The target was a glutaredoxin domain-containing protein from Halobacillus.

Target sequence: MNVLYTIDGCHMCAEARKSLLDRHIPFKEVNLFRTPGAQKQLKERFGEVYVPVVLTSAASIKGKEIFTHSFHSITNK

Starting nanobody (VHH) sequence: QVQLQESGGGLVQAGGSLRLSCATSTHTLSRYNVAWFRQAPGKEREFVAVLNSSGGRTDYANSVKNRFTISRDNAKNTVYLQMNSLKPEDTAVYYCAAFRLLPVEGVFLLKINWGQGTQVTVSS

Folding the sequences together gives this model.
């Protein structure tokens, strides 16, 4: 499962969400401001908090890479 | 570091109003996204409202929509949280937070500058 991490007030986070939706990539969204403990979890994992980030089962995809990464997209029918 | 100072907290009866202020003398606050968070005793700090630095876009937690309004006065270098129709559930320490997303090699680093908090107590 792909998980997109965002915050409120983040334009690039909104663009990442739109990109994943337009490419029909399934994902869950975790908003760091609205999810207690999520900022701490990311800081422990990466040393800093970066947004947007997509965590896959195998990798983390950060920032601009989200827009070019394939995520093995499929046509939604 | 952005040094934020909250003010305007206090004791108010249910149904009443308060306006919180968040100001700084160290930075130009209009260059930052500004958010309010709150923390009730024994609970995690929770999001209340955010105001973007560009475009003036706002967003709110569902529990405060249509009761709270975040705004900015650039001439006074101050961000406000107008709190109307207050409920006992709104009792908390309210924190101002200023942040920017810093582009670092294709990623965006989040650094949050927190205020010290101001107590709001709503009696029934």
């Amino acid at each position: 499962m792909n998980v997109l991490y965002t915050i409120d007030g983040c334009h690039m986070c909104a663009e990442a969400r739109k990109s994943l939706l337009d490419r029909h990539i399934p994902f869950k969204e975790v908003n760091l401001f609205r999810t207690p403990g999520a900022q701490k979890q990311l800081k422990e994992r990466f040393g800093e908090v970066y947004v947007p980030v997509v965590l896959t089962s195998a990798a983390s995809i950060k920032g601009k890479e989200i827009f070019t990464h394939s995520f093995h997209s499929i046509t939604n029918k | 570091q952005v040094q934020l100072q909250e003010s305007g907290g206090g004791l108010v009866q249910a149904g009443g109003s308060l306006r919180l202020s968040c100001a700084t003398s160290t930075h130009t606050l209009s260059r930052y996204n500004v958010a309010w968070f709150r923390q009730a005793p024994g609970k995690e700090r929770e999001f209340v409202a955010v105001l973007n630095s560009s475009g003036g876009r706002t967003d709110y937690a569902n529990s405060v929509k249509n009761r709270f309004t975040i705004s900015r006065d650039n001439a006074k270098n101050t961000v406000y949280l107008q709190m109307n129709s207050l409920k006992p559930e709104d009792t908390a320490v309210y924190y101002c937070a200023a942040f920017r997303l810093l582009p670092v090699e294709g990623v965006f680093l989040l650094k949050i500058n927190w205020g010290q908090g101001t107590q709001v107590t709503v009696s029934s």

All structures and outcomes described here were predicted by a model, and none was measured.

The first step, L109R in the binder's CDR3 (numbered sequentially along the chain), left the ranking about the same. Like the leucine, Arg109 lay against target Glu48 and Tyr50, and it added a salt bridge to Glu48. Binder Lys111, however, lost its own bridge to that glutamate, so one charge pair may simply have replaced another. The starting design remained the baseline.

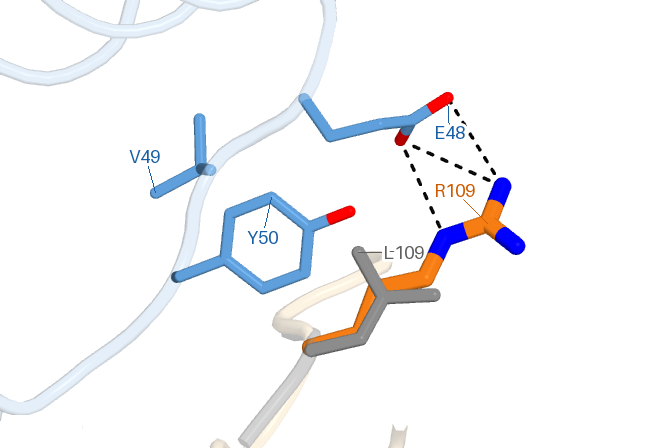
L109R is shown with the old side chain in gray, the new one in orange, and target Glu48, Val49 and Tyr50 in blue. These views use one predicted model apiece and draw its polar contacts as dashes; the text goes by what most predictions agree on, which may be fewer bonds.

L110T, at the next CDR3 position, was disfavored by the calculation. Leu110 had rested against target Ile7 and Val49 and formed a backbone hydrogen bond with Val49, a strand residue. The smaller, more polar threonine probably suited this nonpolar patch less well, but the model could not place the variant reliably. Leucine was kept.

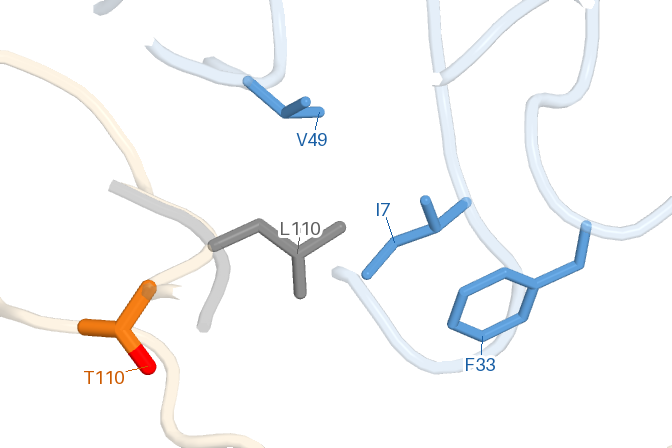
L110T is shown with target Ile7, Phe33 and Val49.

With F108Y in CDR3, the design was predicted to bind about as well as before. Tyr108 preserved the packing against target Met12 and the backbone hydrogen bond to Val51. It also gained packing on Val51, while binder Leu101 traded that residue for target Ile7. The added hydroxyl seemed tolerated without offering an advantage, and it was not adopted.

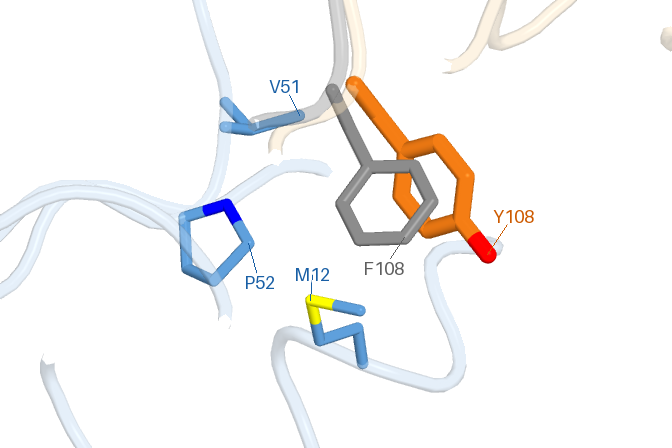
F108Y is shown with target Met12, Val51 and Pro52.

I112S, further along CDR3, gave a predicted gain. Ile112 had only grazed target Phe33 and Gln39, and the serine made no steady contact. Elsewhere, binder Leu101, Val107 and Phe108 picked up target Ile7, Gly63 and Val51, respectively, while Leu101 left Val51 and binder Phe47 left target Asp8. The benefit was presumably indirect, with a small polar residue letting the loop settle differently. This variant became the baseline.

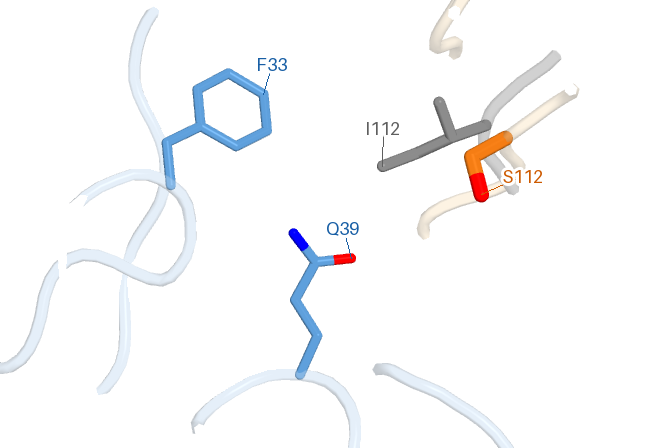
I112S is shown with target Phe33 and Gln39.

The next mutation, L110I, ranked far lower than the baseline. Isoleucine kept the backbone hydrogen bond to target Val49 but lost leucine's packing on Ile7 and Val49. The binder shifted, and its Phe47 and Asp59 lost their hold on target Arg34. Isoleucine and threonine both branch at the beta carbon, which suggests that this site needed leucine's shape as well as its hydrophobicity. Leu110 stayed.

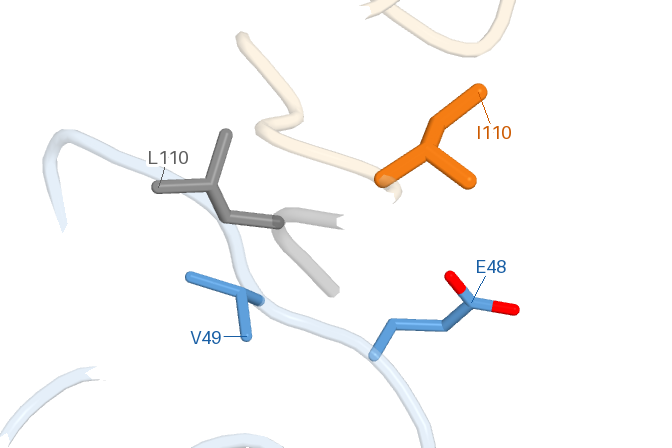
L110I is shown with target Glu48 and Val49, with the old binder laid onto the new pose.

V107L in CDR3 made the design less likely to bind, by the model. Val107 had touched target Tyr50, Lys62 and Gly63, and leucine kept Tyr50 and Lys62. The neighboring binder residue Phe108 lost its packing on target Val51, although binder Leu101 regained that contact. The longer side chain may have disturbed the seating of the loop, and valine was retained.

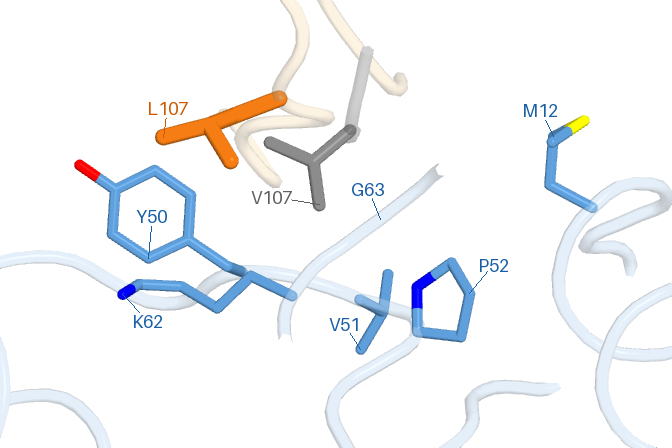
V107L is shown with target residues including Tyr50, Val51, Lys62 and Gly63.

F108E produced a large predicted loss. In the baseline, the phenylalanine ring lay against target Cys10, His11, Met12 and Val51. Glutamate held only Val51, through packing and the backbone hydrogen bond. A carboxylate is costly to remove from water and was probably a poor match for this largely nonpolar surface. The mutation was dropped.

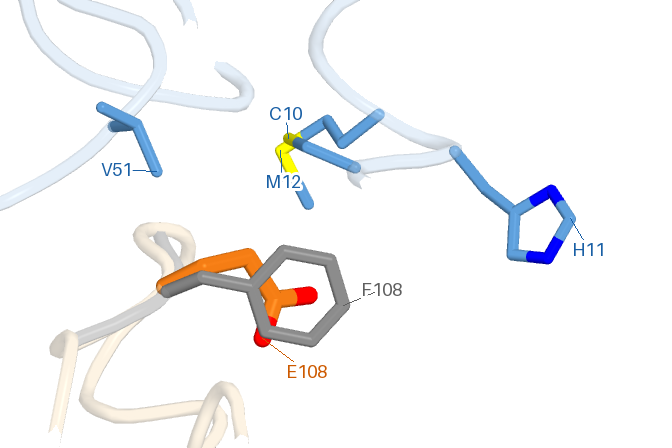
F108E is shown with target Cys10, His11, Met12 and Val51.

D59S+L109R, which changed CDR2 and CDR3 together, was favored by the calculation. Binder Asp59 had formed a salt bridge with target Arg34, but it also sat near the like charge of target Asp8. Serine removed that charge and hydrogen-bonded to Arg34, as did the backbone of binder Tyr60. Arg109 again added a salt bridge to target Glu48 while keeping the packing on Glu48 and Tyr50, and binder Leu110 lost its contact with target Ile7.

Relief of repulsion and the new charge pair could both have helped. L109R had been neutral alone, but on an earlier baseline, so the gain could not be assigned to either mutation. Both were carried forward.

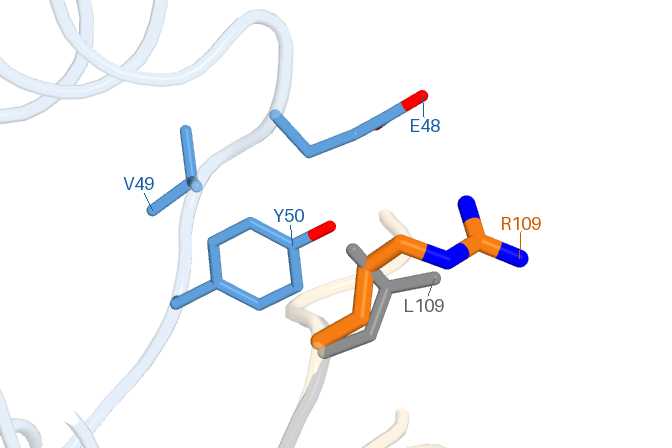
L109R is shown with target Glu48, Val49 and Tyr50.

After F108G, the design was predicted to bind far worse. Glycine preserved the backbone hydrogen bond to target Val51 but had no side chain to cover Met12 and Val51. Hydrogen bonds from binder Gly106 to target Lys64 and from binder Ser59 to target Arg34 also disappeared, and new contacts at target Asp8 and Gly9 evidently did not compensate. As with glutamate, backbone pairing seemed insufficient without nonpolar bulk. The baseline was unchanged.

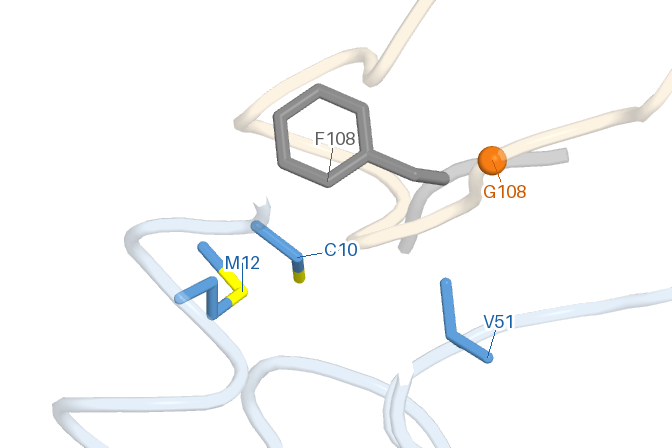
F108G is shown with target Cys10, Met12 and Val51.

The CDR3 pair F99Y+L101S was strongly disfavored by the calculation. Tyr99 kept the contact with target Phe33 and added packing on Ile7 and a hydrogen bond to the Asp8 backbone. Ser101 exchanged leucine's packing on target Ile7 and Cys10 for a hydrogen bond to the Gly9 backbone. The binder moved, parting its Gly106 from target Lys64 and its Val107 from target Lys62. Lost nonpolar packing was a plausible cause, but this step alone could not separate the mutations. The pair was set aside.

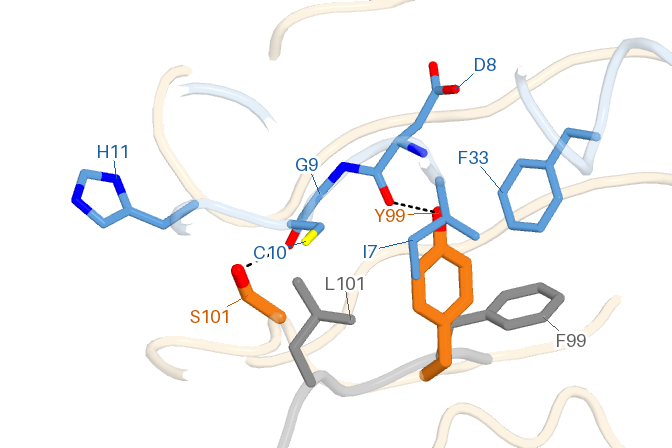
F99Y+L101S is shown with target Ile7 through His11 and Phe33, with the old binder laid onto the new pose.

F108L ranked higher and became the baseline. Leucine reproduced phenylalanine's packing on target Met12 and Val51 and its backbone hydrogen bond, while binder Leu110 recovered target Ile7. A smaller hydrophobic side chain may have filled the site while giving the loop more room. Phenylalanine, tyrosine and leucine all reached Met12, whereas glutamate and glycine did not, so covering this helix residue appeared to matter more than having a ring.

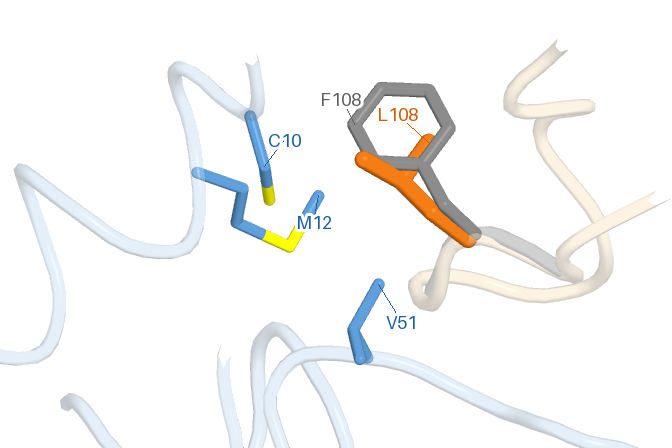
F108L is shown with target Cys10, Met12 and Val51.

V107A brought neither a clear predicted gain nor a loss. Alanine kept the contact with target Lys62 but gave up Tyr50 and Gly63, and binder Val104 came to lie against Tyr50 instead. That replacement may explain why the shorter side chain was tolerated. The baseline kept valine.

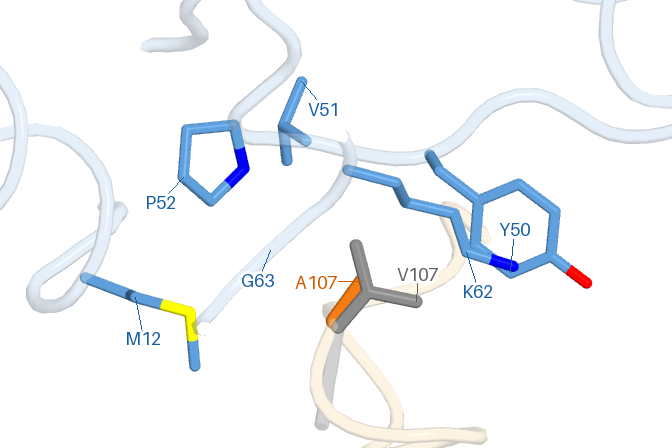
V107A is shown with target residues including Tyr50, Lys62 and Gly63.

At the same position, V107K was predicted to bind worse and was not adopted. Lysine touched target Tyr50 and Lys62 but not Gly63. Binder Leu108 lost its packing on target Val51, as did binder Val50 on target Phe33. A positive charge beside Lys62 may have contributed, but length better explained the series: leucine and lysine both cost residue 108 its packing on Val51, whereas alanine did not.

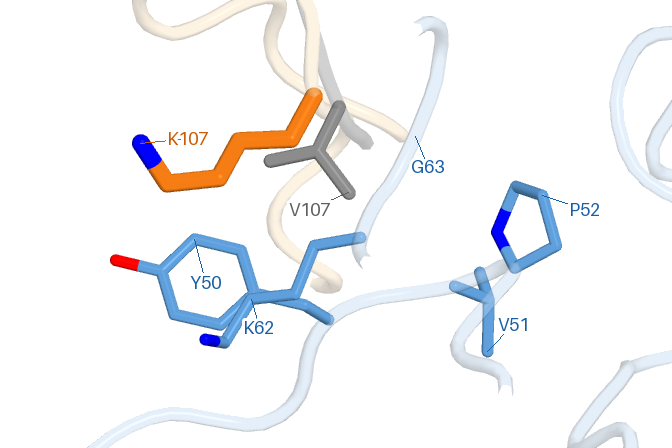
V107K is shown with target Tyr50, Val51, Pro52, Lys62 and Gly63.

F99Y on its own made the design more likely to bind, by the model. Phenylalanine had touched only target Phe33. Tyrosine also reached Ile7 and hydrogen-bonded to the backbone of Asp8, and binder Ala35 in CDR1 joined the packing around Phe33. The hydroxyl apparently found a partner in the target loop without sacrificing the ring's contact. This pointed to L101S, alone or in combination, as the source of the earlier pair's loss, although the baseline had since changed. Tyr99 was carried forward.

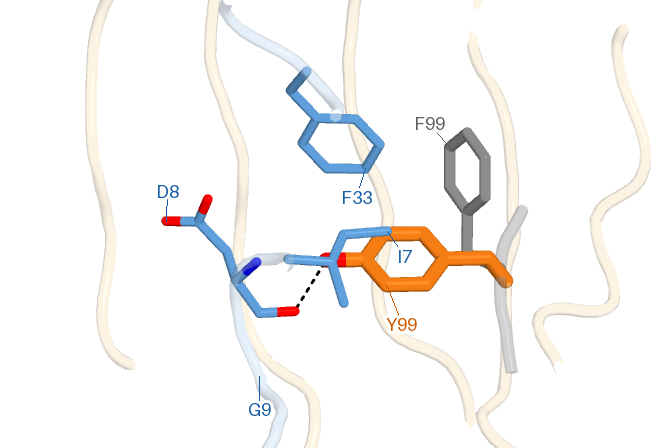
F99Y is shown with target Ile7, Asp8, Gly9 and Phe33.

G106F in CDR3 led to a large predicted loss. Gly106 had made a backbone hydrogen bond with Lys64, in a target helix. The variant gave no dependable arrangement of the complex, so its contacts could not explain the result. A bulky ring may not have fitted so close to the target, or the loop may have needed backbone angles that favor glycine. Gly106 was kept.

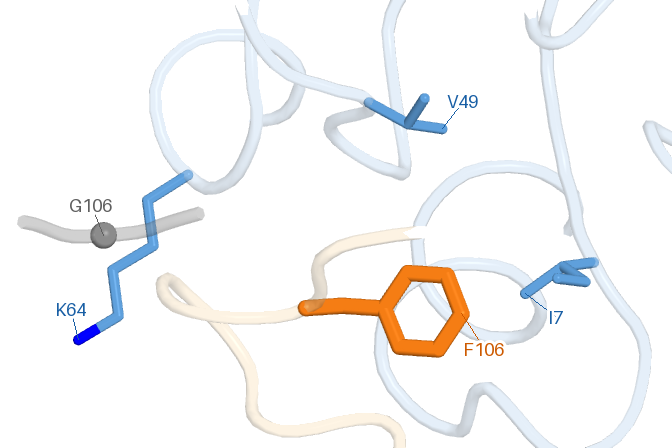
G106F is shown with target Ile7, Val49 and Lys64, with the variant laid onto the earlier design's pose.

With N52I in CDR2, the design was predicted to bind better. Asn52 had only brushed target Asp8 and Gly9, whereas isoleucine packed against both, with no other contact changing. Glycine leaves a loop's backbone exposed, and a nonpolar side chain could plausibly lie close against it. The mutation joined the baseline.

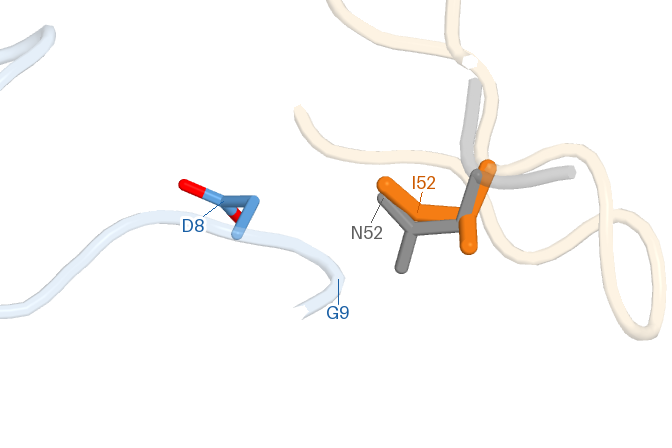
N52I is shown with target Asp8 and Gly9.

R109L, a return to the starting residue, ranked far lower and was discarded. Arg109 had packed against target Glu48 and Tyr50 and formed a salt bridge with Glu48. Leucine could not supply that charge, and the model found no reliable placement for the variant. Since the two residues had ranked alike in the starting design, the value of arginine seemed to depend on the mutations made since.

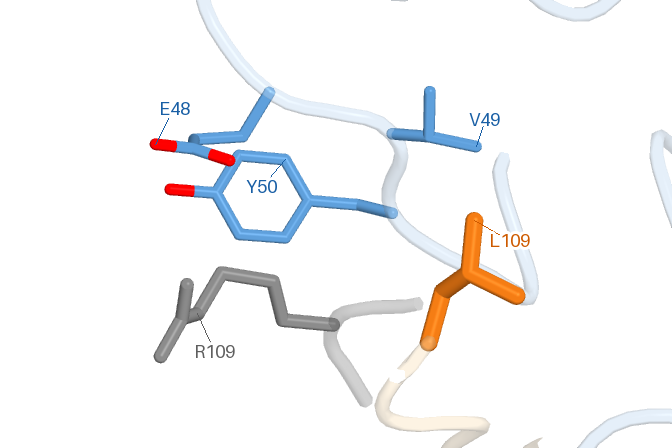
R109L is shown with target Glu48, Val49 and Tyr50, with the variant laid onto the earlier design's pose.

The best design overall was N52I+D59S+F99Y+F108L+L109R+I112S. It ranked far higher than the starting nanobody, and its interface was predicted with confidence.

Final sequence: QVQLQESGGGLVQAGGSLRLSCATSTHTLSRYNVAWFRQAPGKEREFVAVLISSGGRTSYANSVKNRFTISRDNAKNTVYLQMNSLKPEDTAVYYCAAYRLLPVEGVLRLKSNWGQGTQVTVSS

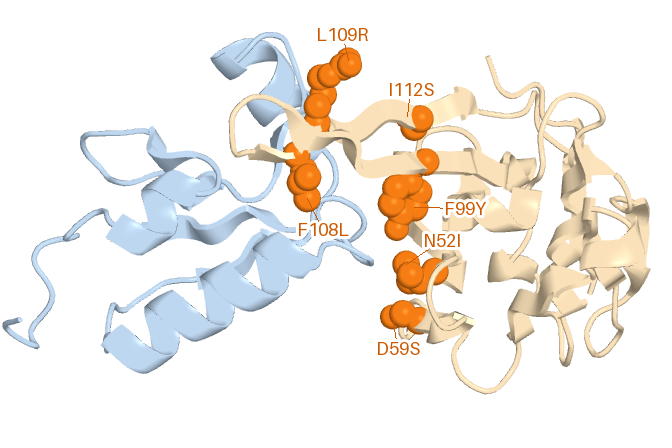
The final complex is shown with the target in pale blue, the binder in pale orange, and the side chains that differ from the start as orange spheres.

Against this target, the predictions favored a CDR3 that paired its backbone with the target's, joining binder residues 110, 108 and 106 to target Val49, Val51 and Lys64. Along that stretch they preferred glycine at 106, a small residue such as valine or alanine at 107, a hydrophobic residue at 108 with leucine the best tried, and leucine at 110. In the improved design they also strongly preferred arginine to leucine at 109, opposite target Glu48.

Around the target loop from Ile7 to Cys10, the calculation favored binder Tyr99 and Ile52, and probably the retention of Leu101. Serine was preferred at 112, on the fringe of the interface, and a neutral Ser59 near target Asp8 and Arg34 was favored together with Arg109. Binder Ala35, Phe37, Phe47 and Val50 surrounded target Phe33 but were never varied.

The predictions argued against bulk at 106, longer side chains at 107, glutamate or glycine at 108, and beta branching at 110.